Researcher: The target is an ArsR family regulatory protein from Bacilli: MDYLRVSKMMKAIAEPNRLQIVDKISTGEKCACDILDDFNFTQPTLSHHMKVLIDAGIVSARKEGKWHYYSLLSENIAEFQKLTNQIFKLQ

The starting binder is a nanobody: QVQLVESGGGMVQPGGSLRLSCAASGFTSDDYFLSWVRRAPGKGPEWVSTIFWGNDITNYADSVKGRFTISRDNAKNTLYLQMNSLKPEDTALYYCAAFDLDDGHDHWGQGTQVTVSS

This is the structural model for those sequences.
């Protein structure tokens, strides 16, 4: 059990805006332009949230033209779900 | 000043392997993420892979996943792209790029040519 990894990921999503960002991009890669529209964020505010999510291994980024595109790292999310199920034993 | 210099390109037969290198210098923070981007003849840029400087988290385009591996050596400030099971479709000029999450100060290398043909 890697408690440090799980804790870092939990800490990254323990903020309502970051949790909503994760929910929005869970359906597929999104342009920063689409995310900015939904949250009425400034670009520096979005970049801050994404840095936190990227540092935790939840989000990946690429740049195309002037826009960043963000996606969930699905393998890391699946491992997180597995580890949290092991911690929150429902029996 | 950020500088990126690619090397390791060449000609290889389908099914072969190459390892690209990108010598990186001048980074003053770990806010940059590093990518390989390729440009096939007559086409626009195509993202290949990303590695994040601070935690070595990696991601890949679907077209290369399972065949290409991005990595870096912190002691040498060098980014790598190991390319296995190469296909003619992988023929392109491969660029190393550094991107900042906050602004548009992108840094690009000059590119290294990869040619996959019989």
């Amino acid at each position: 059990m890697d408690y440090l990894r799980v804790s870092k990921m939990m800490k990254a999503i323990a903020e309502p805006n970051r949790l909503q960002i994760v929910d929005k991009i869970s359906t597929g890669e999104k342009c920063a332009c689409d995310i900015l529209d939904d949250f009425n964020f400034t670009q520096p505010t979005l970049s801050h949230h994404m840095k936190v999510l990227i540092d935790a291994g939840i989000v990946s980024a690429r740049k195309e033209g002037k826009w960043h595109y963000y996606s969930l790292l699905s393998e890391n999310i699946a491992e997180f779900q597995k580890l949290t199920n092991q911690i929150f034993k429902l029996q | 000043q950020v500088q990126l210099v690619e090397s390791g390109g060449g000609m290889v037969q389908p099914g072969g392997s190459l390892r690209l290198s990108c010598a990186a210098s001048g980074f003053t923070s770990d806010d940059y993420f590093l990518s390989w981007v390729r440009r096939a003849p007559g086409k626009g840029p195509e993202w290949v892979s990303t590695i994040f400087w601070g935690n070595d988290i990696t991601n890949y385009a679907d077209s290369v996943k399972g065949r290409f591996t991005i990595s870096r050596d912190n002691a040498k400030n060098t980014l790598y792209l190991q390319m296995n099971s190469l296909k003619p479709e992988d023929t392109a000029l491969y660029y190393c790029a550094a991107f900042d999450l906050d602004d548009g100060h992108d840094h690009w290398g000059q590119g290294t040519q990869v040619t996959v043909s019989s």

Where do they meet?

Modeller: On a helix bearing the target's Ser47, Met50, Lys51, Ile54 and Asp55, and on strands bearing Ser60 through Lys63, His68 and Tyr70. All three CDRs take part. Numbering runs sequentially along each chain, without an antibody scheme. Structures and binding effects alike are computed, not measured, with a model's assessment of the interface deciding each comparison.

Researcher: What does D31Q/T50Q/F52L do?

Modeller: The binder's Asp31 forms a salt bridge with target Lys51, Thr50 hydrogen-bonds to the backbone of target Ala61, and Phe52 rests against target Ile54, Ser60 and Ala61. The mutant is expected to be a far weaker binder. It has no reliable pose, and the three possible losses cannot be separated.

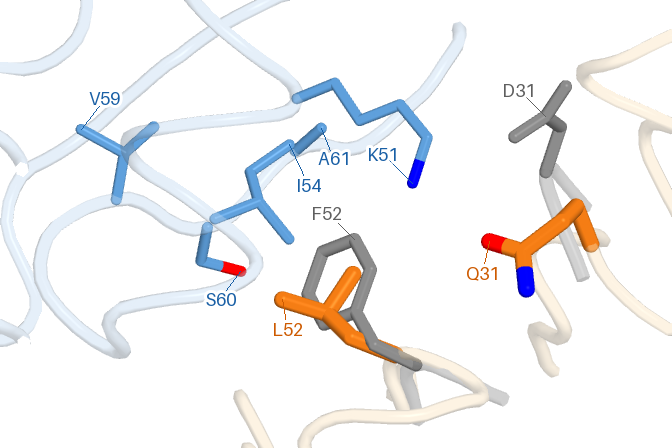
F52L and D31Q are overlaid on the earlier pose, with old side chains gray, new ones orange, and target residues, including Lys51 and Ile54, blue. Throughout, dashed lines are the polar contacts of just the one model drawn; only those that persist from model to model count as bonds in the text.

Researcher: And D100T, in CDR3?

Modeller: The binder's Asp100 hydrogen-bonds through its backbone to target His68. The substitution is expected to help and is carried forward. Thr100 makes the same bond, so the contacts do not explain the gain.

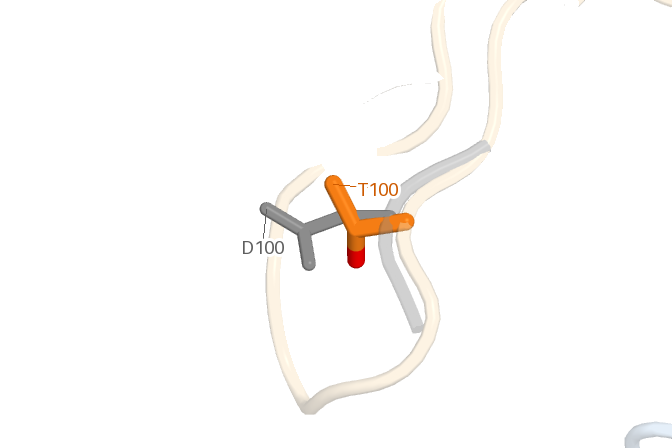
D100T is shown with no target residue close enough to draw.

Researcher: What about N55H/I57T/L101R on top of that?

Modeller: In CDR2, Asn55 bonds to the backbone of target Asp55, and Ile57 touches target Gly57. In CDR3, Leu101 lies against target Lys51 and Ile54, its backbone bonding to Ser47. The combination is computed to be highly unfavorable. No dependable pose emerges, but arginine plausibly suits this partly hydrophobic spot poorly, especially beside a lysine.

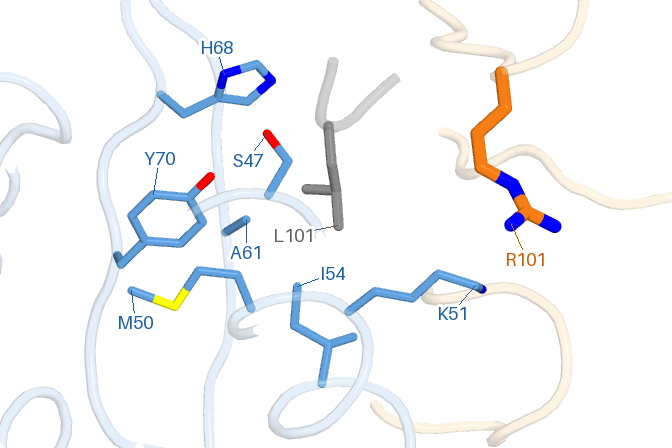
L101R is overlaid on the earlier pose near target Met50, Lys51 and Ile54.

Researcher: How does W53R/T58K/N59Y fare?

Modeller: Of these CDR2 residues, Trp53 has no lasting contact, Thr58 grazes target Leu73, and Asn59 touches target Leu73 and hydrogen-bonds to Ser60. The mutant is far inferior by the score. Its placement is uncertain; added positive charge near a site rich in basic residues could contribute, as could the bulkier tyrosine.

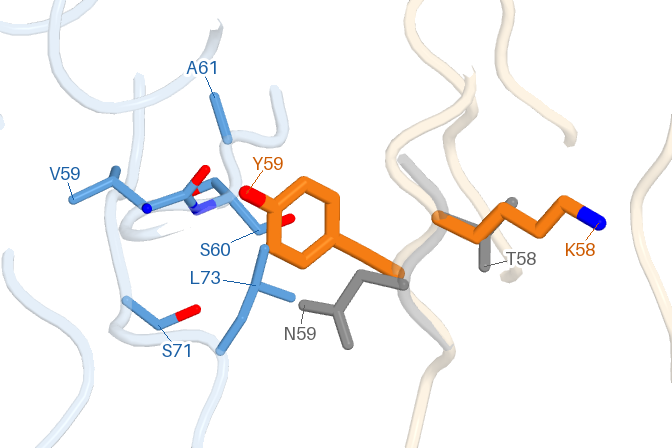
N59Y and T58K are overlaid on the earlier pose near target Ser60 and Leu73.

Researcher: And F52I alone?

Modeller: The binder's Phe52 covers target Ile54, Ser60 and Ala61. Replacing it is predicted to diminish binding sharply. Ile52 reaches only target Ile54, and binder Asn55 loses its bond to the target backbone. A flat ring probably spans this surface better than a short, branched side chain.

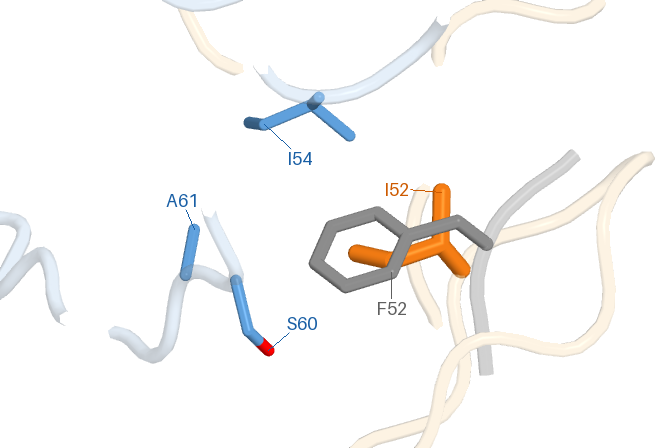
F52I is shown with target Ile54, Ser60 and Ala61.

Researcher: What happens with F52Y/L101I/D103S?

Modeller: The binder's Phe52 and Leu101 both lean on target Ile54, while Asp103 in CDR3 has no stable partner. This mutant is predicted to boost binding and becomes the best design so far. Tyr52 keeps target Ile54 and hydrogen-bonds to Asp55. Ile101 retains the backbone bond and nestles among target Ser47, Met50, Lys51, Ile54, His68 and Tyr70. The Ser103 backbone bonds to target His68, and binder Phe33 gains contact with target Ser60. Broader packing and new bonds probably both matter, though no substitution can take sole credit.

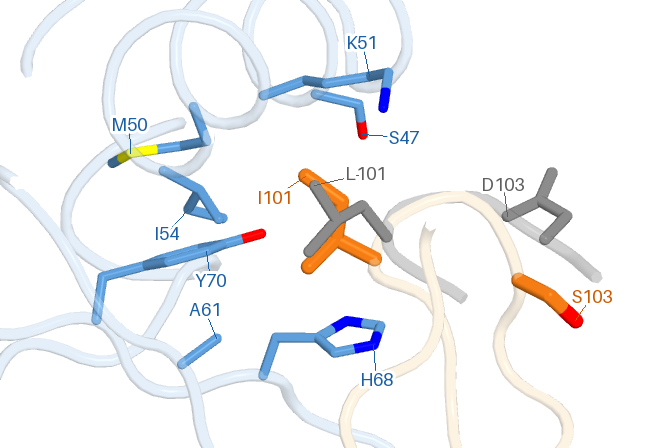
L101I and D103S are shown with target Ser47, Met50, Ile54, His68 and Tyr70.

Researcher: From there, what does Y52R/G104D/D106E do?

Modeller: The binder's Tyr52 engages target Ile54 and Asp55. CDR3 holds target Lys63 through the Gly104 backbone and an Asp106 salt bridge. These substitutions are expected to hurt badly. There is no trustworthy pose, but disturbing either attachment point might account for it.

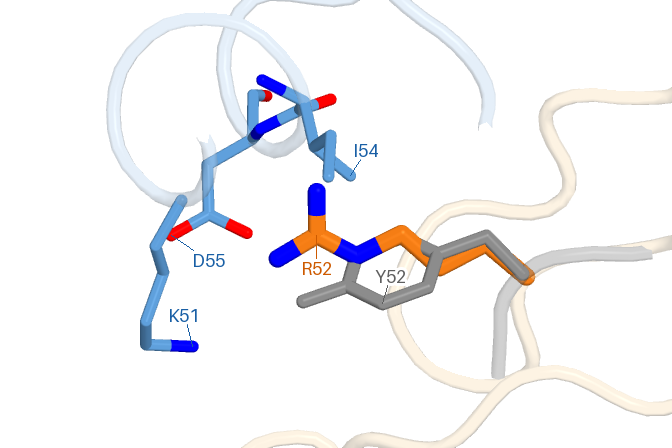
Y52R is overlaid on the earlier pose near target Lys51, Ile54 and Asp55.

Researcher: How about F33Y/T100N/I101F?

Modeller: Phe33 in CDR1 sits on target Ile54, Ser60 and Ala61, Thr100 bonds to target His68, and Ile101 fits between the target's helix and strands. A much weaker binder is expected. Tyr33 shifts to hydrogen-bond with target His68 and the Arg62 and Lys63 backbones, Asn100 keeps its backbone bond, and CDR2 gains bonds too. But Phe101 packs against only target Ile54, and binder Phe99 loses target Ala61 and Arg62. Extra hydrogen bonds apparently cannot repay the lost packing.

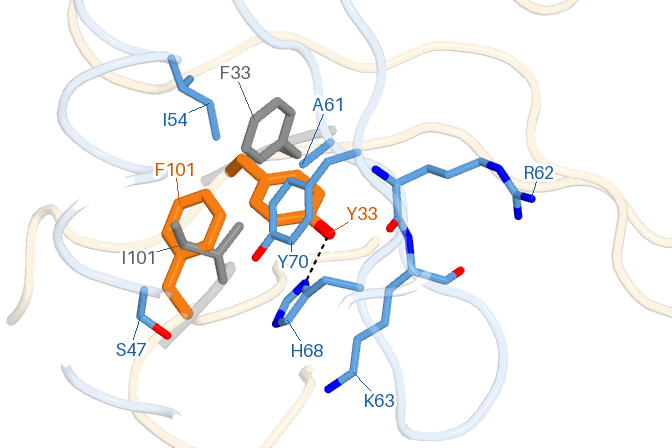
I101F and F33Y are shown with target Ile54, Ala61, Arg62 and His68.

Researcher: And D106E by itself?

Modeller: The binder's Asp106 lies against target Lys63 and pairs with its charge. The substitution is computed to be very unfavorable, leaving no reliable pose. Glutamate keeps the charge but adds a methylene, so reach probably matters. This could also suffice to explain the Y52R/G104D/D106E result.

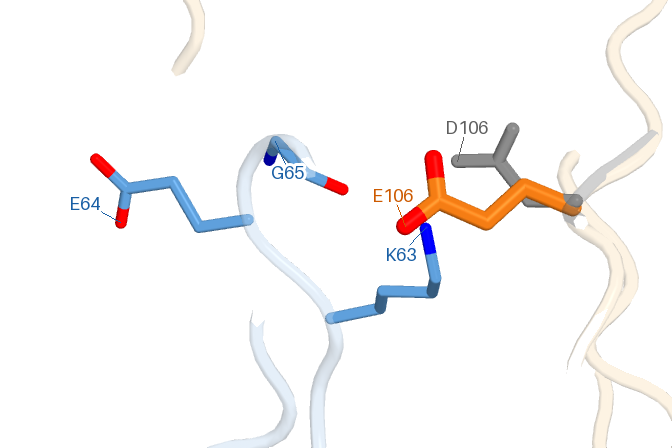
D106E is overlaid on the earlier pose near target Lys63, Glu64 and Gly65.

Researcher: What comes of F99W/I101L/G104D?

Modeller: In CDR3, Phe99 covers target Ala61 through Lys63 and His68, Ile101 fills the patch around target Met50, and Gly104 bonds to target Lys63. Predicted binding is about unchanged, so the best design so far stays. Trp99 keeps the same partners, Leu101 touches less of the patch, and Asp104 has no steady contact. In CDR2, Asn59 gains a hydrogen bond while Asn55 loses one. The effects may be small or may cancel.

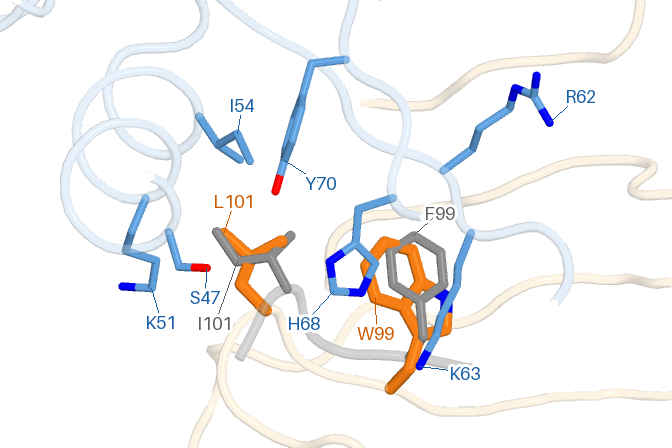
I101L and F99W are shown with target Lys51, Arg62, Lys63 and Tyr70.

Researcher: And F99W/S103F/D106G?

Modeller: The binder's Phe99 lies on the target strands, Ser103 bonds to target His68, and Asp106 pairs with target Lys63. By the score, this mutant is greatly inferior. It cannot be placed with confidence. Since Trp99 is tolerated in the previous mutant, suspicion falls on the missing salt bridge or the bulky Phe103.

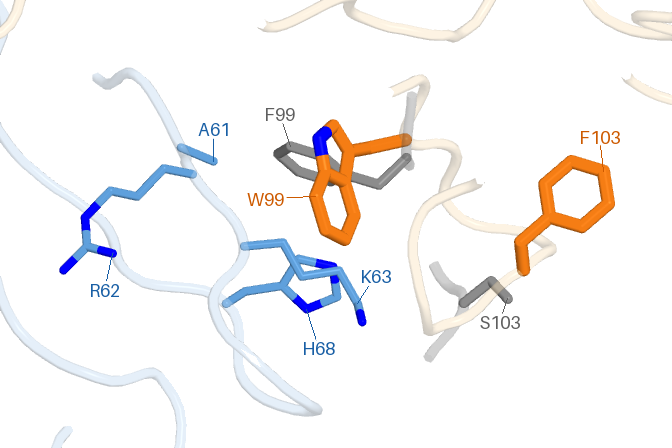
F99W and S103F are overlaid on the earlier pose near target Lys63 and His68.

Researcher: What does D31T/N59G/T100S give?

Modeller: The binder's Asp31 now only brushes target Lys51, Asn59 contacts target Ser60 and Leu73, and Thr100 bonds to target His68. The set is predicted to diminish binding severely. No clear pose results; smaller side chains at binder positions 59 and 100 might cost packing or loosen the loops.

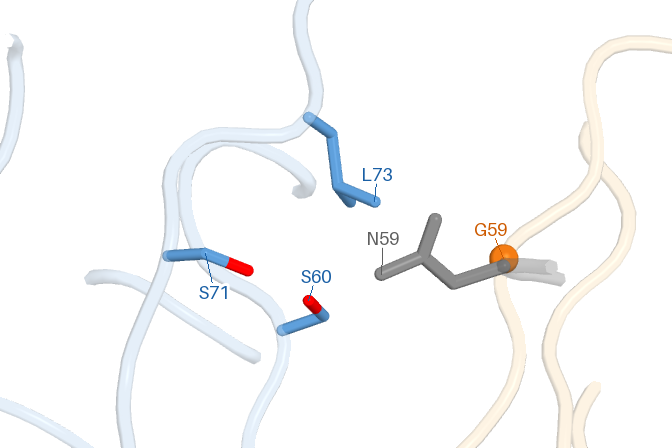
N59G is shown with target Ser60, Ser71 and Leu73.

Researcher: How does F33H/Y52F/N55H compare?

Modeller: The binder's Phe33, Tyr52 and Asn55 gather around target Ile54, with Tyr52 bonding to target Asp55 and Asn55 to the backbone there. The changes are expected to hurt greatly, and the pose is unresolved. Earlier designs accommodate Phe52, so the histidines are likelier causes, though losing the hydroxyl may contribute.

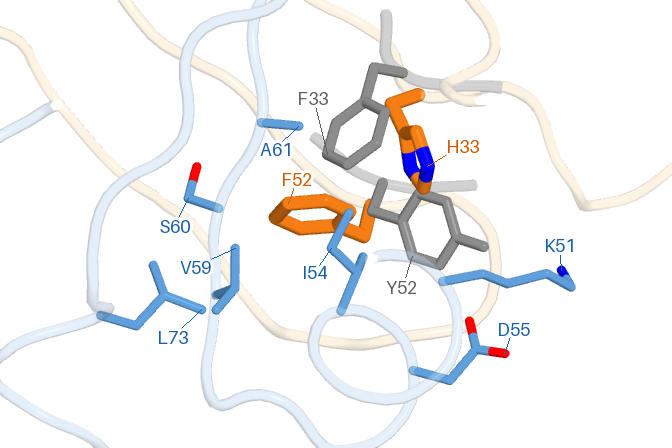
Y52F and F33H are shown with target Ile54, Asp55, Ser60 and Ala61.

Researcher: What about D102E/S103V/G104F?

Modeller: The binder's Asp102 skims target Ser47, while the Ser103 and Gly104 backbones bond to target His68 and Lys63, respectively. This is computed to be strongly unfavorable. With no firm pose, one can only infer that larger side chains distort the loop presenting those bonds.

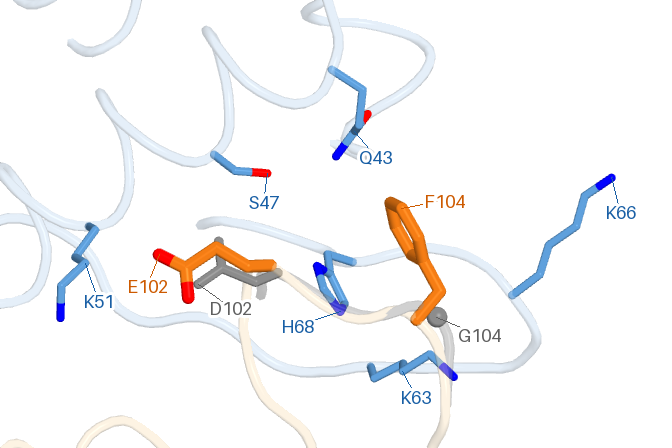
G104F and D102E are shown with target Ser47, Lys63, Lys66 and His68.

Researcher: And T50I/F99Y/I101E?

Modeller: The binder's Thr50 hardly reaches target Ala61, whereas Phe99 and Ile101 pack broadly around target His68. The mutant is expected to bind far more weakly. Its contacts are uncertain, but burying glutamate's charge in place of isoleucine is probably costly.

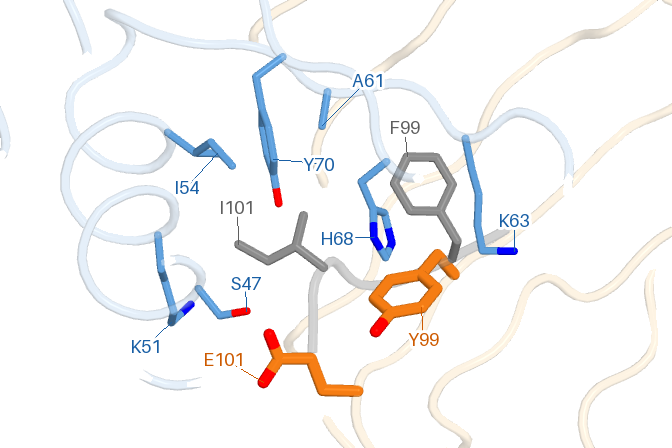
I101E and F99Y are overlaid on the earlier pose near target Ile54, His68 and Tyr70.

Researcher: What is the effect of N59G/I101N/D106Y?

Modeller: The binder's Asn59 meets target Ser60 and Leu73, Ile101 occupies the hydrophobic patch, and Asp106 holds target Lys63. The result is far inferior by the score and lacks a credible pose. It plausibly sacrifices nonpolar packing and the salt bridge together.

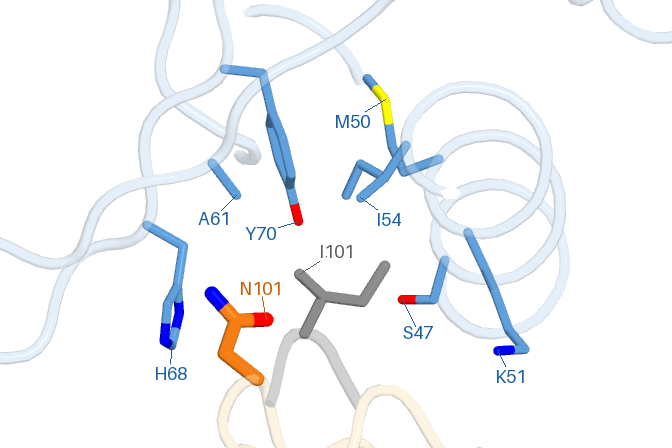
I101N is shown with target Met50, Ile54, His68 and Tyr70.

Researcher: How about L34V/I57A/G104D?

Modeller: Leu34 in CDR1 has no persistent contact, Ile57 rests on target Leu73, and the Gly104 backbone bonds to target Lys63. This mutant is expected to be a stronger binder and is kept. Val34 still has no steady partner, Ala57 only grazes target Leu73, and Asp104 preserves the backbone bond. These contacts do not explain the gain. Negative charge near target Lys63 might help, but G104D also appears in mutants that do not improve.

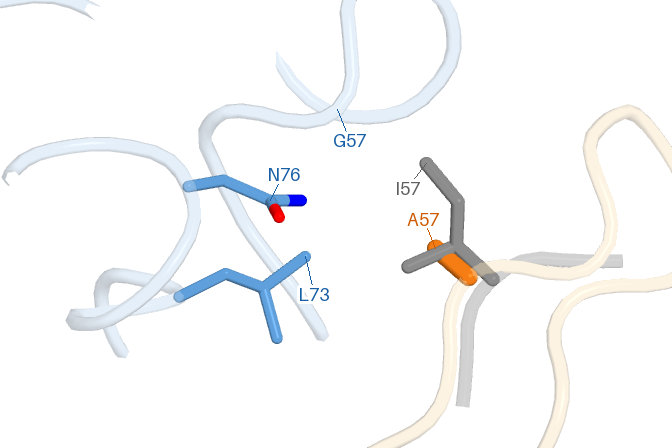
I57A is shown with target Gly57, Leu73 and Asn76.

Researcher: Which design is best overall?

Modeller: The one carrying L34V/F52Y/I57A/D100T/L101I/D103S/G104D, which has a confidently modelled interface and is predicted to bind far better than the start: QVQLVESGGGMVQPGGSLRLSCAASGFTSDDYFVSWVRRAPGKGPEWVSTIYWGNDATNYADSVKGRFTISRDNAKNTLYLQMNSLKPEDTALYYCAAFTIDSDHDHWGQGTQVTVSS

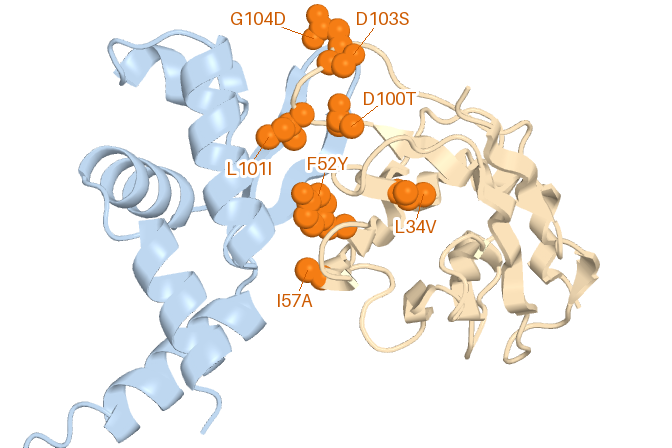
The final complex shows the target in pale blue and the binder in pale orange, with side chains that differ from the start as orange spheres.

Researcher: What does this target want from a binder?

Modeller: The predictions favor a closely fitted hydrophobic center edged by polar contacts. The binder's Ile101 fills the patch around target Met50, Ile54 and Tyr70. Phe33 and Phe99 cover the target strands, with tryptophan apparently tolerable at 99, and framework Trp47 meets target Arg62. Binder position 52 favors an aromatic ring, and tyrosine adds a bond to target Asp55.

At the edges, the predictions favor the binder's short, acidic Asp106 against target Lys63, Asn55 against the target helix backbone, and a CDR3 shape that lets the Thr100 and Asp104 backbones reach target His68 and Lys63. The clearest things to avoid in the binder are isoleucine at 52 and glutamate at 106. Charged, polar or aromatic residues at 101, bulk at 103 or 104, and replacing Asn55 or Asn59 also look unfavorable, though that evidence comes only from combined substitutions.